Side-chain swaps in an antibody Fv against phosphoribosyl-ATP pyrophosphatase

The starting design was an antibody Fv that sat across a largely helical face of Corynebacterium diphtheriae phosphoribosyl-ATP pyrophosphatase, with VH making nearly all the contacts. Nothing was measured at the bench; every structure and effect on binding is a model's prediction.

Target: MKNFDSLYHELAERAEKRPEGSGTVAALNSSLHTLGKKVIEEAGEVWLAAEYQSDAELAEEISQLMYWAQVIMIKRGLTPEDIYKYL

Starting design: VH: EVQLVQSGAEVKKPGSSVKVSCKASGGVSSFLDISWVRQAPGQGLEWMGGIDVILDIRNYAQKFQGRVTITADESTSTAYMELSSLRSEDTAVYYCARSKQNYLDDRSYLRSWGQGTLVTVSS VL: NFMLTQPHSVSESPGKTVTISCTRSSGSIGKFIVYWYQQRPGSAPTTVIYRNSERASGVPDRFSGSIDSSSNSASLTISGLKTEDEADYYCQSTVNISFYLVFGGGTKLTVL

The predicted pose of the binder on its target:
């Protein structure tokens, strides 16, 4: 089971190894503008799931928002430690 | 919830093309992950292809490769499916559905479905 | 490529329990996850089970999904059958390719 730190390490590994056919590699090849759009999309999904959907559906949306945030972190060279400073 | 409204029924001749539209509304943003699925009379569901407009990713089922084109217009929140070189076997109801794509493990499933568009191909 | 095989039809009496199977031809069914859709006559499909066993919002708890790794199959089980459950049911799974999914052949459920 993943957490924020282990998810980051998995994404960083994919950024290095670039396995063929990977959706994460496609995301990492995208611009920050494109990644910002994905974050906004997932935030909207979280909002709708919180209002109208099941706990499991909401948890899935929150997990995907975390995923896209971490893709941006890798693109900008941020680590989980950099984020934790503000918690 | 996101609602999908499709264009109306069409009657086409063999050899022609059809372009079905699928307009999304009710979401927080205009971004679309859409799959297209068809169903011939009395038959099962058949996935044709899908699109992520933001990442510019498209994938098509092998059976339709070369005949199907899936596009989208972010400004109008509308996806399109165009099927060319129509044959009588292409007579079917064509559905759009909102895809939920997990980019970490590349799993996908369908959520909100449009009402369907009947395309009849007859001579 | 892989196939998902479902029985063509199943029938059972109101109040009873029915199980619809979905067998995957290659690749582990537990690894690639299964989804279930219900389609009533004349209507668009709706999602009833996602991620093998999770019910979609609004789906009665008499609907349940399960995986059997030994037979490489998934099952949709409907208990306390009602006439309104009469519909076609489709399983769906994937491979590790973005926006690529496969439906089973579908099962017509008749409630007699």
């Amino acid at each position: 089971m993943k957490n924020f730190d282990s998810l980051y390490h998995e994404l960083a590994e994919r950024a290095e190894k670039r396995p063929e056919g990977s959706g994460t590699v496609a995301a990492l090849n995208s611009s920050l503008h494109t990644l910002g759009k994905k974050v906004i999309e997932e935030a909207g999904e979280v909002w709708l799931a919180a209002e109208y959907q099941s706990d499991a559906e909401l948890a899935e949306e929150i997990s995907q928002l975390m995923y896209w945030a971490q893709v941006i972190m890798i693109k900008r060279g941020l680590t989980p430690e950099d984020i934790y400073k503000y918690l | 919830e996101v609602q999908l409204v499709q264009s109306g029924a069409e009657v086409k001749k063999p050899g022609s093309s059809v372009k079905v539209s699928c307009k999304a509304s009710g979401g927080v943003s205009s971004f679309l992950d859409i799959s297209w699925v068809r169903q011939a009379p009395g038959q099962g569901l058949e996935w044709m292809g899908g699109i992520d407009v933001i990442l510019d990713i498209r994938n098509y089922a092998q059976k339709f490769q070369g005949r199907v084109t899936i596009t989208a217009d972010e400004s109008t929140s509308t996806a399109y499916m165009e099927l060319s070189s129509l044959r009588s076997e292409d007579t079917a109801v064509y559905y759009c559905a909102r895809s939920k794509q997990n980019y970490l493990d590349d799993r996908s499933y369908l959520r909100s479905w449009g009402q369907g568009t009947l395309v009849t191909v007859s001579s | 490529n892989f196939m998902l095989t479902q029985p063509h039809s199943v029938s059972e009496s109101p109040g009873k329990t029915v199980t619809i199977s979905c067998t995957r031809s290659s690749g582990s069914i537990g690894k690639f996850i299964v989804y279930w859709y219900q389609q009533r006559p004349g209507s668009a499909p709706t999602t009833v089970i996602y991620r093998n066993s999770e019910r979609a919002s609004g789906v009665p708890d008499r609907f349940s999904g399960s995986i059997d790794s030994s037979s490489n199959s998934a099952s949709l089980t409907i208990s306390g059958l009602k006439t309104e459950d009469e519909a076609d049911y489709y399983c769906q799974s994937t491979v590790n390719i973005s926006f690529y999914l496969v439906f089973g052949g579908g099962t017509k459920l008749t409630v007699l």

Numbering is sequential along each chain. In CDR-H3, VH Y103 and L104 lay against target Y67 and its surroundings, while VH R98, K100 and R111 faced an acidic patch formed by target E42, E45 and E61. The charges were reversed nearby, where VH D33 and D52 paired with target K38, and VH E74 with target K37. VH V28, F31, I54 and L55 added nonpolar packing from CDR-H1 and CDR-H2.

The first mutant, VH R98→A in CDR-H3, underperformed the start in silico. Arginine had formed a salt bridge with target E45, whereas alanine made no lasting contact. VH I57 picked up target A26, but that apparently did not make up for the missing charge pair.

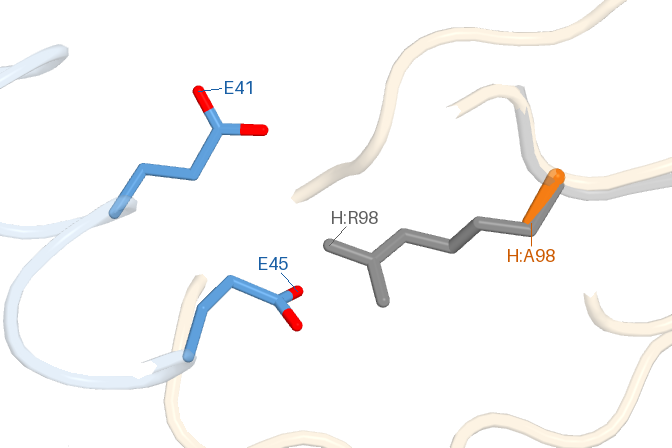
VH R98→A beside target E41 and E45, with the old side chain gray, the new one orange and target residues blue. The close-ups each come from a single predicted structure, whose polar contacts are dashed; the description keeps to bonds found in a majority of the models.

For VH Y103→I, further along that loop, the predicted effect was negative. Isoleucine still touched target G23 and W68 but lost Y67 and the backbone hydrogen bonds to T24. VH L104 also left target Y67, and VH D106 lost its hydrogen bond to target G23, suggesting that the tyrosine helped seat the surrounding loop.

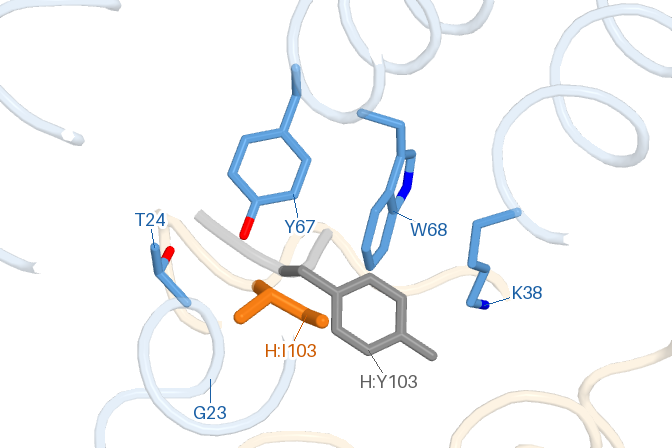
VH Y103→I with target G23, T24, Y67 and W68.

With VL I97→N in CDR-L3, the modelled interface improved, and this mutant replaced the start as the running best. Isoleucine had no stable partner, while asparagine rested against target G21. A small polar side chain may suit that target loop, although so light a contact explains little.

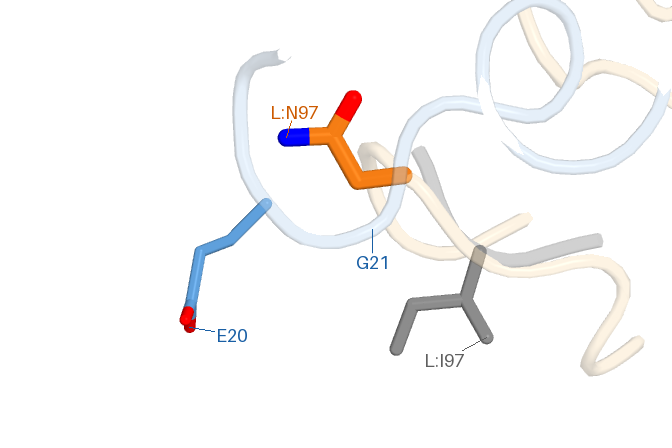
VL I97→N near target E20 and G21.

Made on that background, VH L104→Y in CDR-H3 outperformed the running best in silico and was kept. Leucine had touched target K2, L7 and Y67, with a backbone hydrogen bond to R14. Tyrosine preserved these, extended the packing to target E10, L11 and R14, and hydrogen-bonded to K2 and E10. A broad ring with a polar tip seemed to match this mixed surface, even though VH Y103 gave up its backbone-to-backbone bond with target T24.

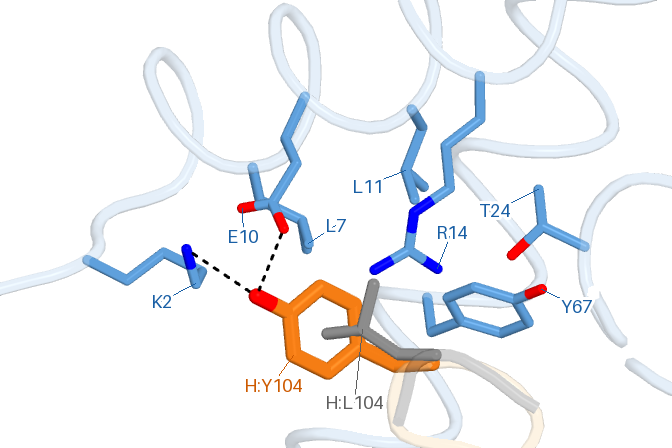
VH L104→Y among target K2, L7, E10, L11, R14 and Y67.

At the same position, VH Y104→K had a strongly negative predicted effect. Lysine retained target L7, Y67 and the backbone bond to R14, but lost the wider packing and the hydrogen bonds to K2 and E10. It also brought a positive charge close to target K2, which probably compounded the loss of the ring.

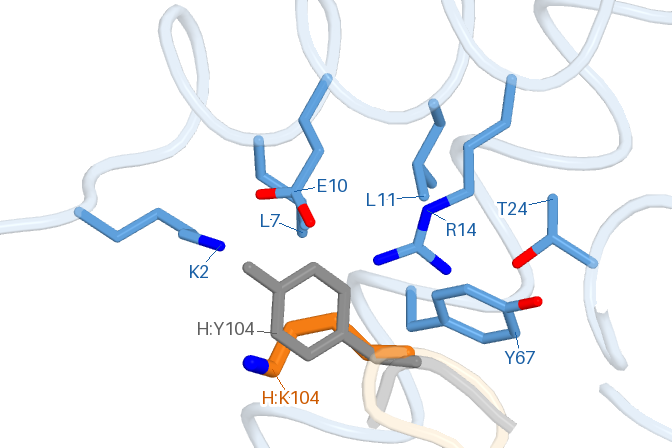
VH Y104→K with target K2, L7, E10, R14 and Y67.

The CDR-H1 swap VH V28→T left the prediction essentially unchanged and was not adopted. Valine had covered target G44, W47 and L48, while the similarly shaped but more polar threonine reached only L48. This patch appeared to contribute little.

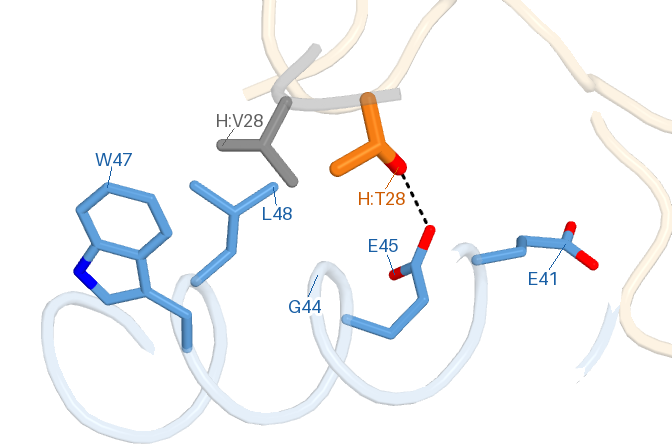
VH V28→T beside target G44, W47 and L48.

The mutant VH Y104→H was less likely to bind than the running best, by the model. Histidine held only target Y67 and the backbone bond to R14. Aromatic character alone was apparently insufficient, as the smaller, more polar ring reproduced neither tyrosine's packing against target L7 and L11 nor its side-chain hydrogen bonds.

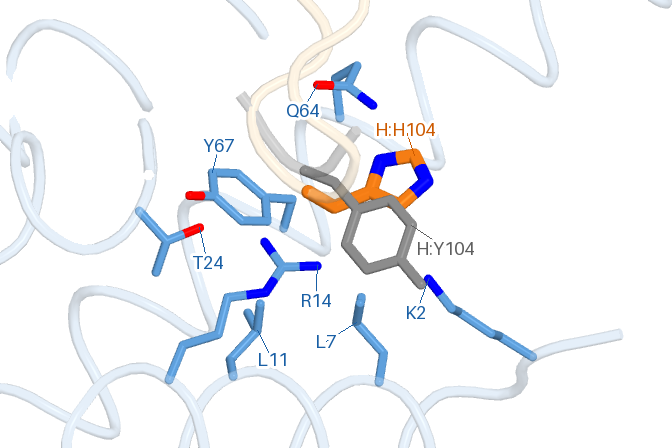
VH Y104→H among target K2, L7, L11, R14 and Y67.

When VH Y109→S was made in CDR-H3, the modelled interface deteriorated. Tyrosine had hydrogen-bonded to target E60, and serine, presumably too short to deliver its hydroxyl there, had no persistent contact. VH R111 also traded its salt bridge with target E45 for one with E60.

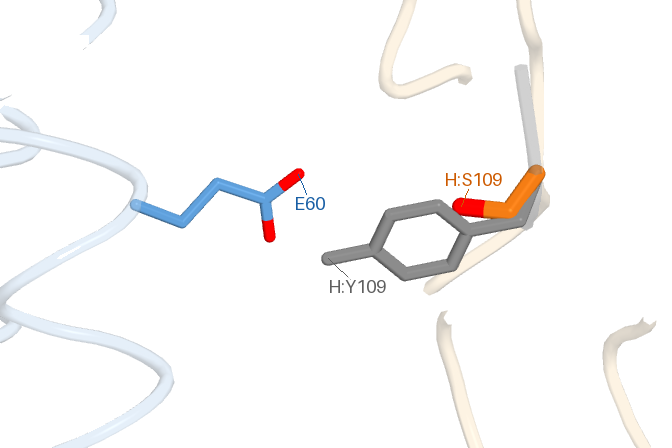
VH Y109→S and target E60.

VH N102→D, also in CDR-H3, underperformed in silico. Both side chains merely grazed target Q64, so the contacts do not explain the result. An added negative charge may have been unwelcome near the target's acidic patch.

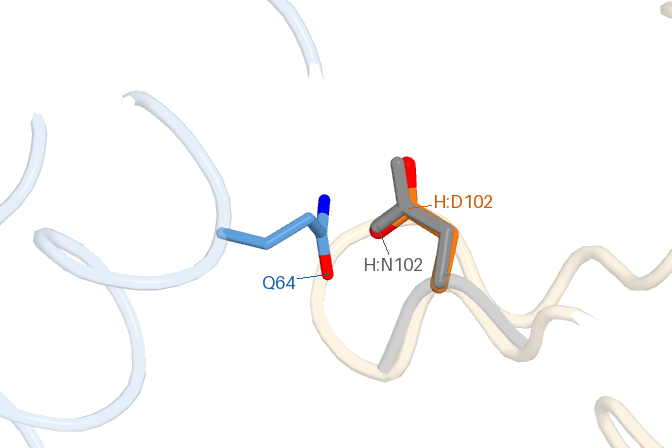
VH N102→D next to target Q64.

The swap VH Y103→K made the design far less likely to bind, by the model. Lysine still lay along target Y67 and W68, but lost G23, and its backbone bonded to target Q64 instead of T24. New contacts from VH L55 and N102 did not compensate. Taken with the isoleucine mutant, this suggested that the site preferred a flat ring and tolerated a positive charge poorly.

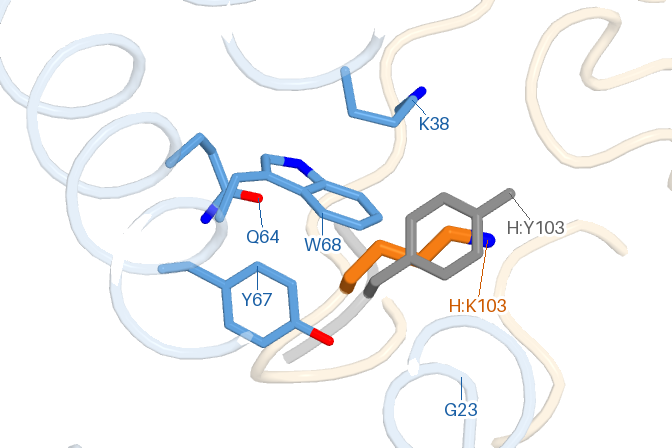
VH Y103→K with target G23, Q64, Y67 and W68.

In CDR-H2, the predicted effect of VH D52→W was negative. The salt bridge to target K38 disappeared, and tryptophan found no regular partner. The bridges from VH D33 to target K38 and from VH K100 to target E42 went too, as though the bulky ring had disturbed the neighbouring charge network.

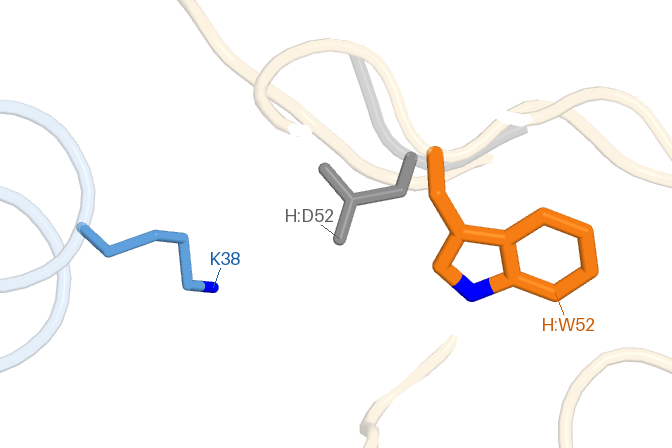
VH D52→W beside target K38.

VH L55→M, in the same loop, improved the modelled interface and became part of the running best. In the preceding design leucine had rested on target T34, whereas methionine reached A27, K38 and W68. VH Y103 also regained its backbone-to-backbone bond with target T24 and added a backbone bond to Y67. The longer, unbranched side chain probably fitted this space better and let CDR-H3 settle.

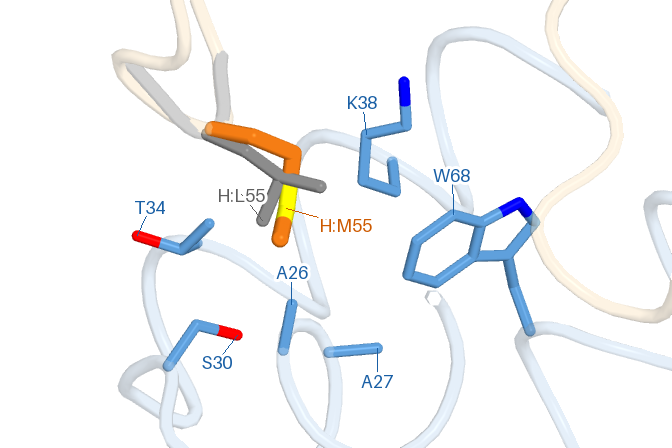
VH L55→M among target A27, T34, K38 and W68.

Against the new running best, VH V28→Y was neutral in silico, and valine stayed. Tyrosine touched target G44 but not W47 or L48, while VH F31 lost target E41 and VH I54 lost target T34. As with threonine, reduced packing here came at no clear cost.

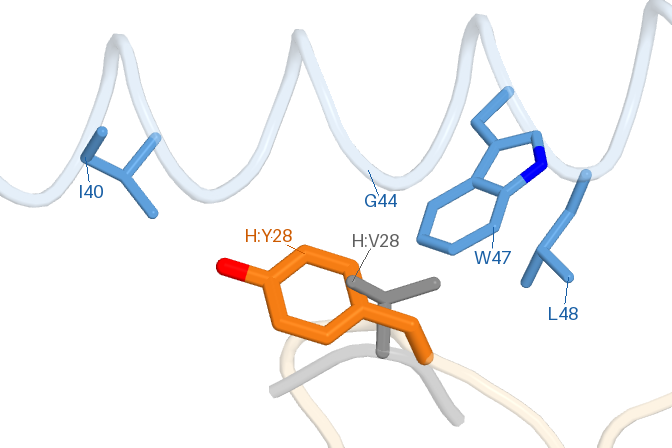
VH V28→Y with target I40, G44, W47 and L48.

The mutant VL N97→Q was about as likely to bind as the running best, by the model, and was set aside. Asparagine by then only brushed target G21, and the longer glutamine made fuller contact. VH D33 lost both its salt bridge to target K38 and its proximity to the like-charged target E41, changes that may have offset each other.

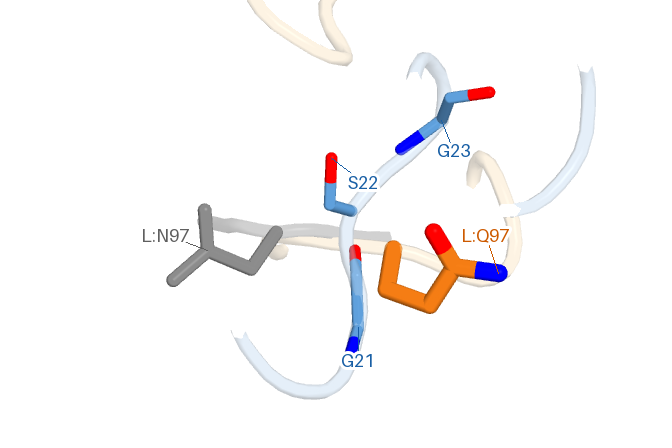
VL N97→Q near target G21, S22 and G23.

The framework swap VL Y50→N had no appreciable predicted effect and was not carried forward. Tyrosine had leaned on target E57 and hydrogen-bonded to its backbone, whereas asparagine scarcely reached it. That contact seemed dispensable.

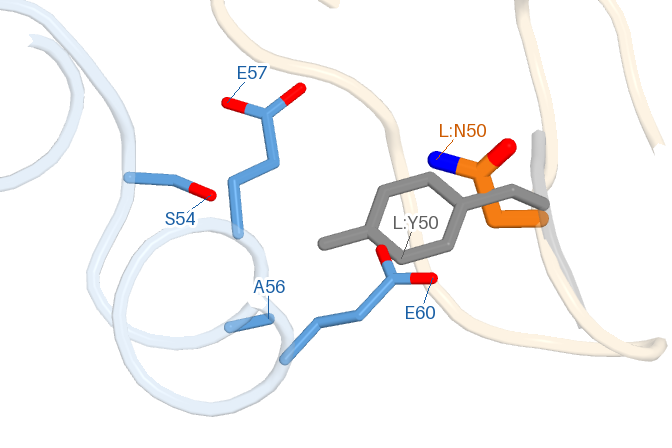
VL Y50→N with target S54, A56, E57 and E60.

The best design overall combined VL I97→N, VH L104→Y and VH L55→M. It outperformed the start in silico by a wide margin, and its interface was predicted with confidence.

Final design: VH: EVQLVQSGAEVKKPGSSVKVSCKASGGVSSFLDISWVRQAPGQGLEWMGGIDVIMDIRNYAQKFQGRVTITADESTSTAYMELSSLRSEDTAVYYCARSKQNYYDDRSYLRSWGQGTLVTVSS VL: NFMLTQPHSVSESPGKTVTISCTRSSGSIGKFIVYWYQQRPGSAPTTVIYRNSERASGVPDRFSGSIDSSSNSASLTISGLKTEDEADYYCQSTVNNSFYLVFGGGTKLTVL

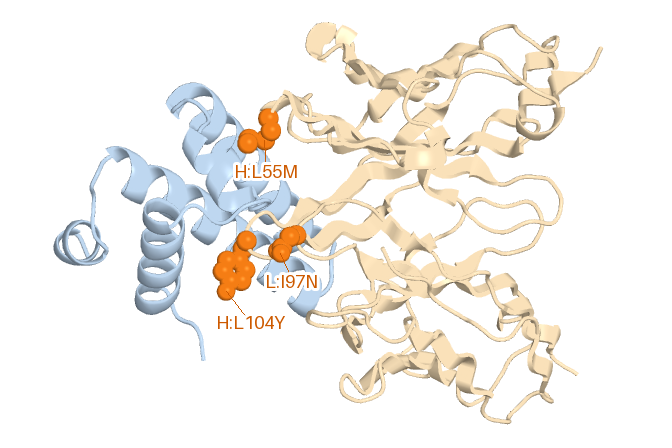
The whole final complex, with the target pale blue, the Fv pale orange and side chains that differ from the start as orange spheres.

For this target, the predictions favored an interface built around tyrosines at VH 103 and 104, the former against target Y67 and W68 with its backbone bonded to T24, the latter covering target L7 and L11 while hydrogen-bonding to K2 and E10. They also favored a flexible nonpolar methionine at VH 55, a tyrosine at VH 109 to reach target E60, and complementary charges, with VH R98 opposite target E45 and VH D52 opposite target K38. An amide side chain suited VL 97, while VH 28 and VL 50 tolerated the swaps tried. The changes to avoid, by the model, were lysine at VH 103 or 104 above all, then smaller side chains at those positions, truncation at VH 98 or 109, a bulky ring in place of the acid at VH 52, and a negative charge at VH 102.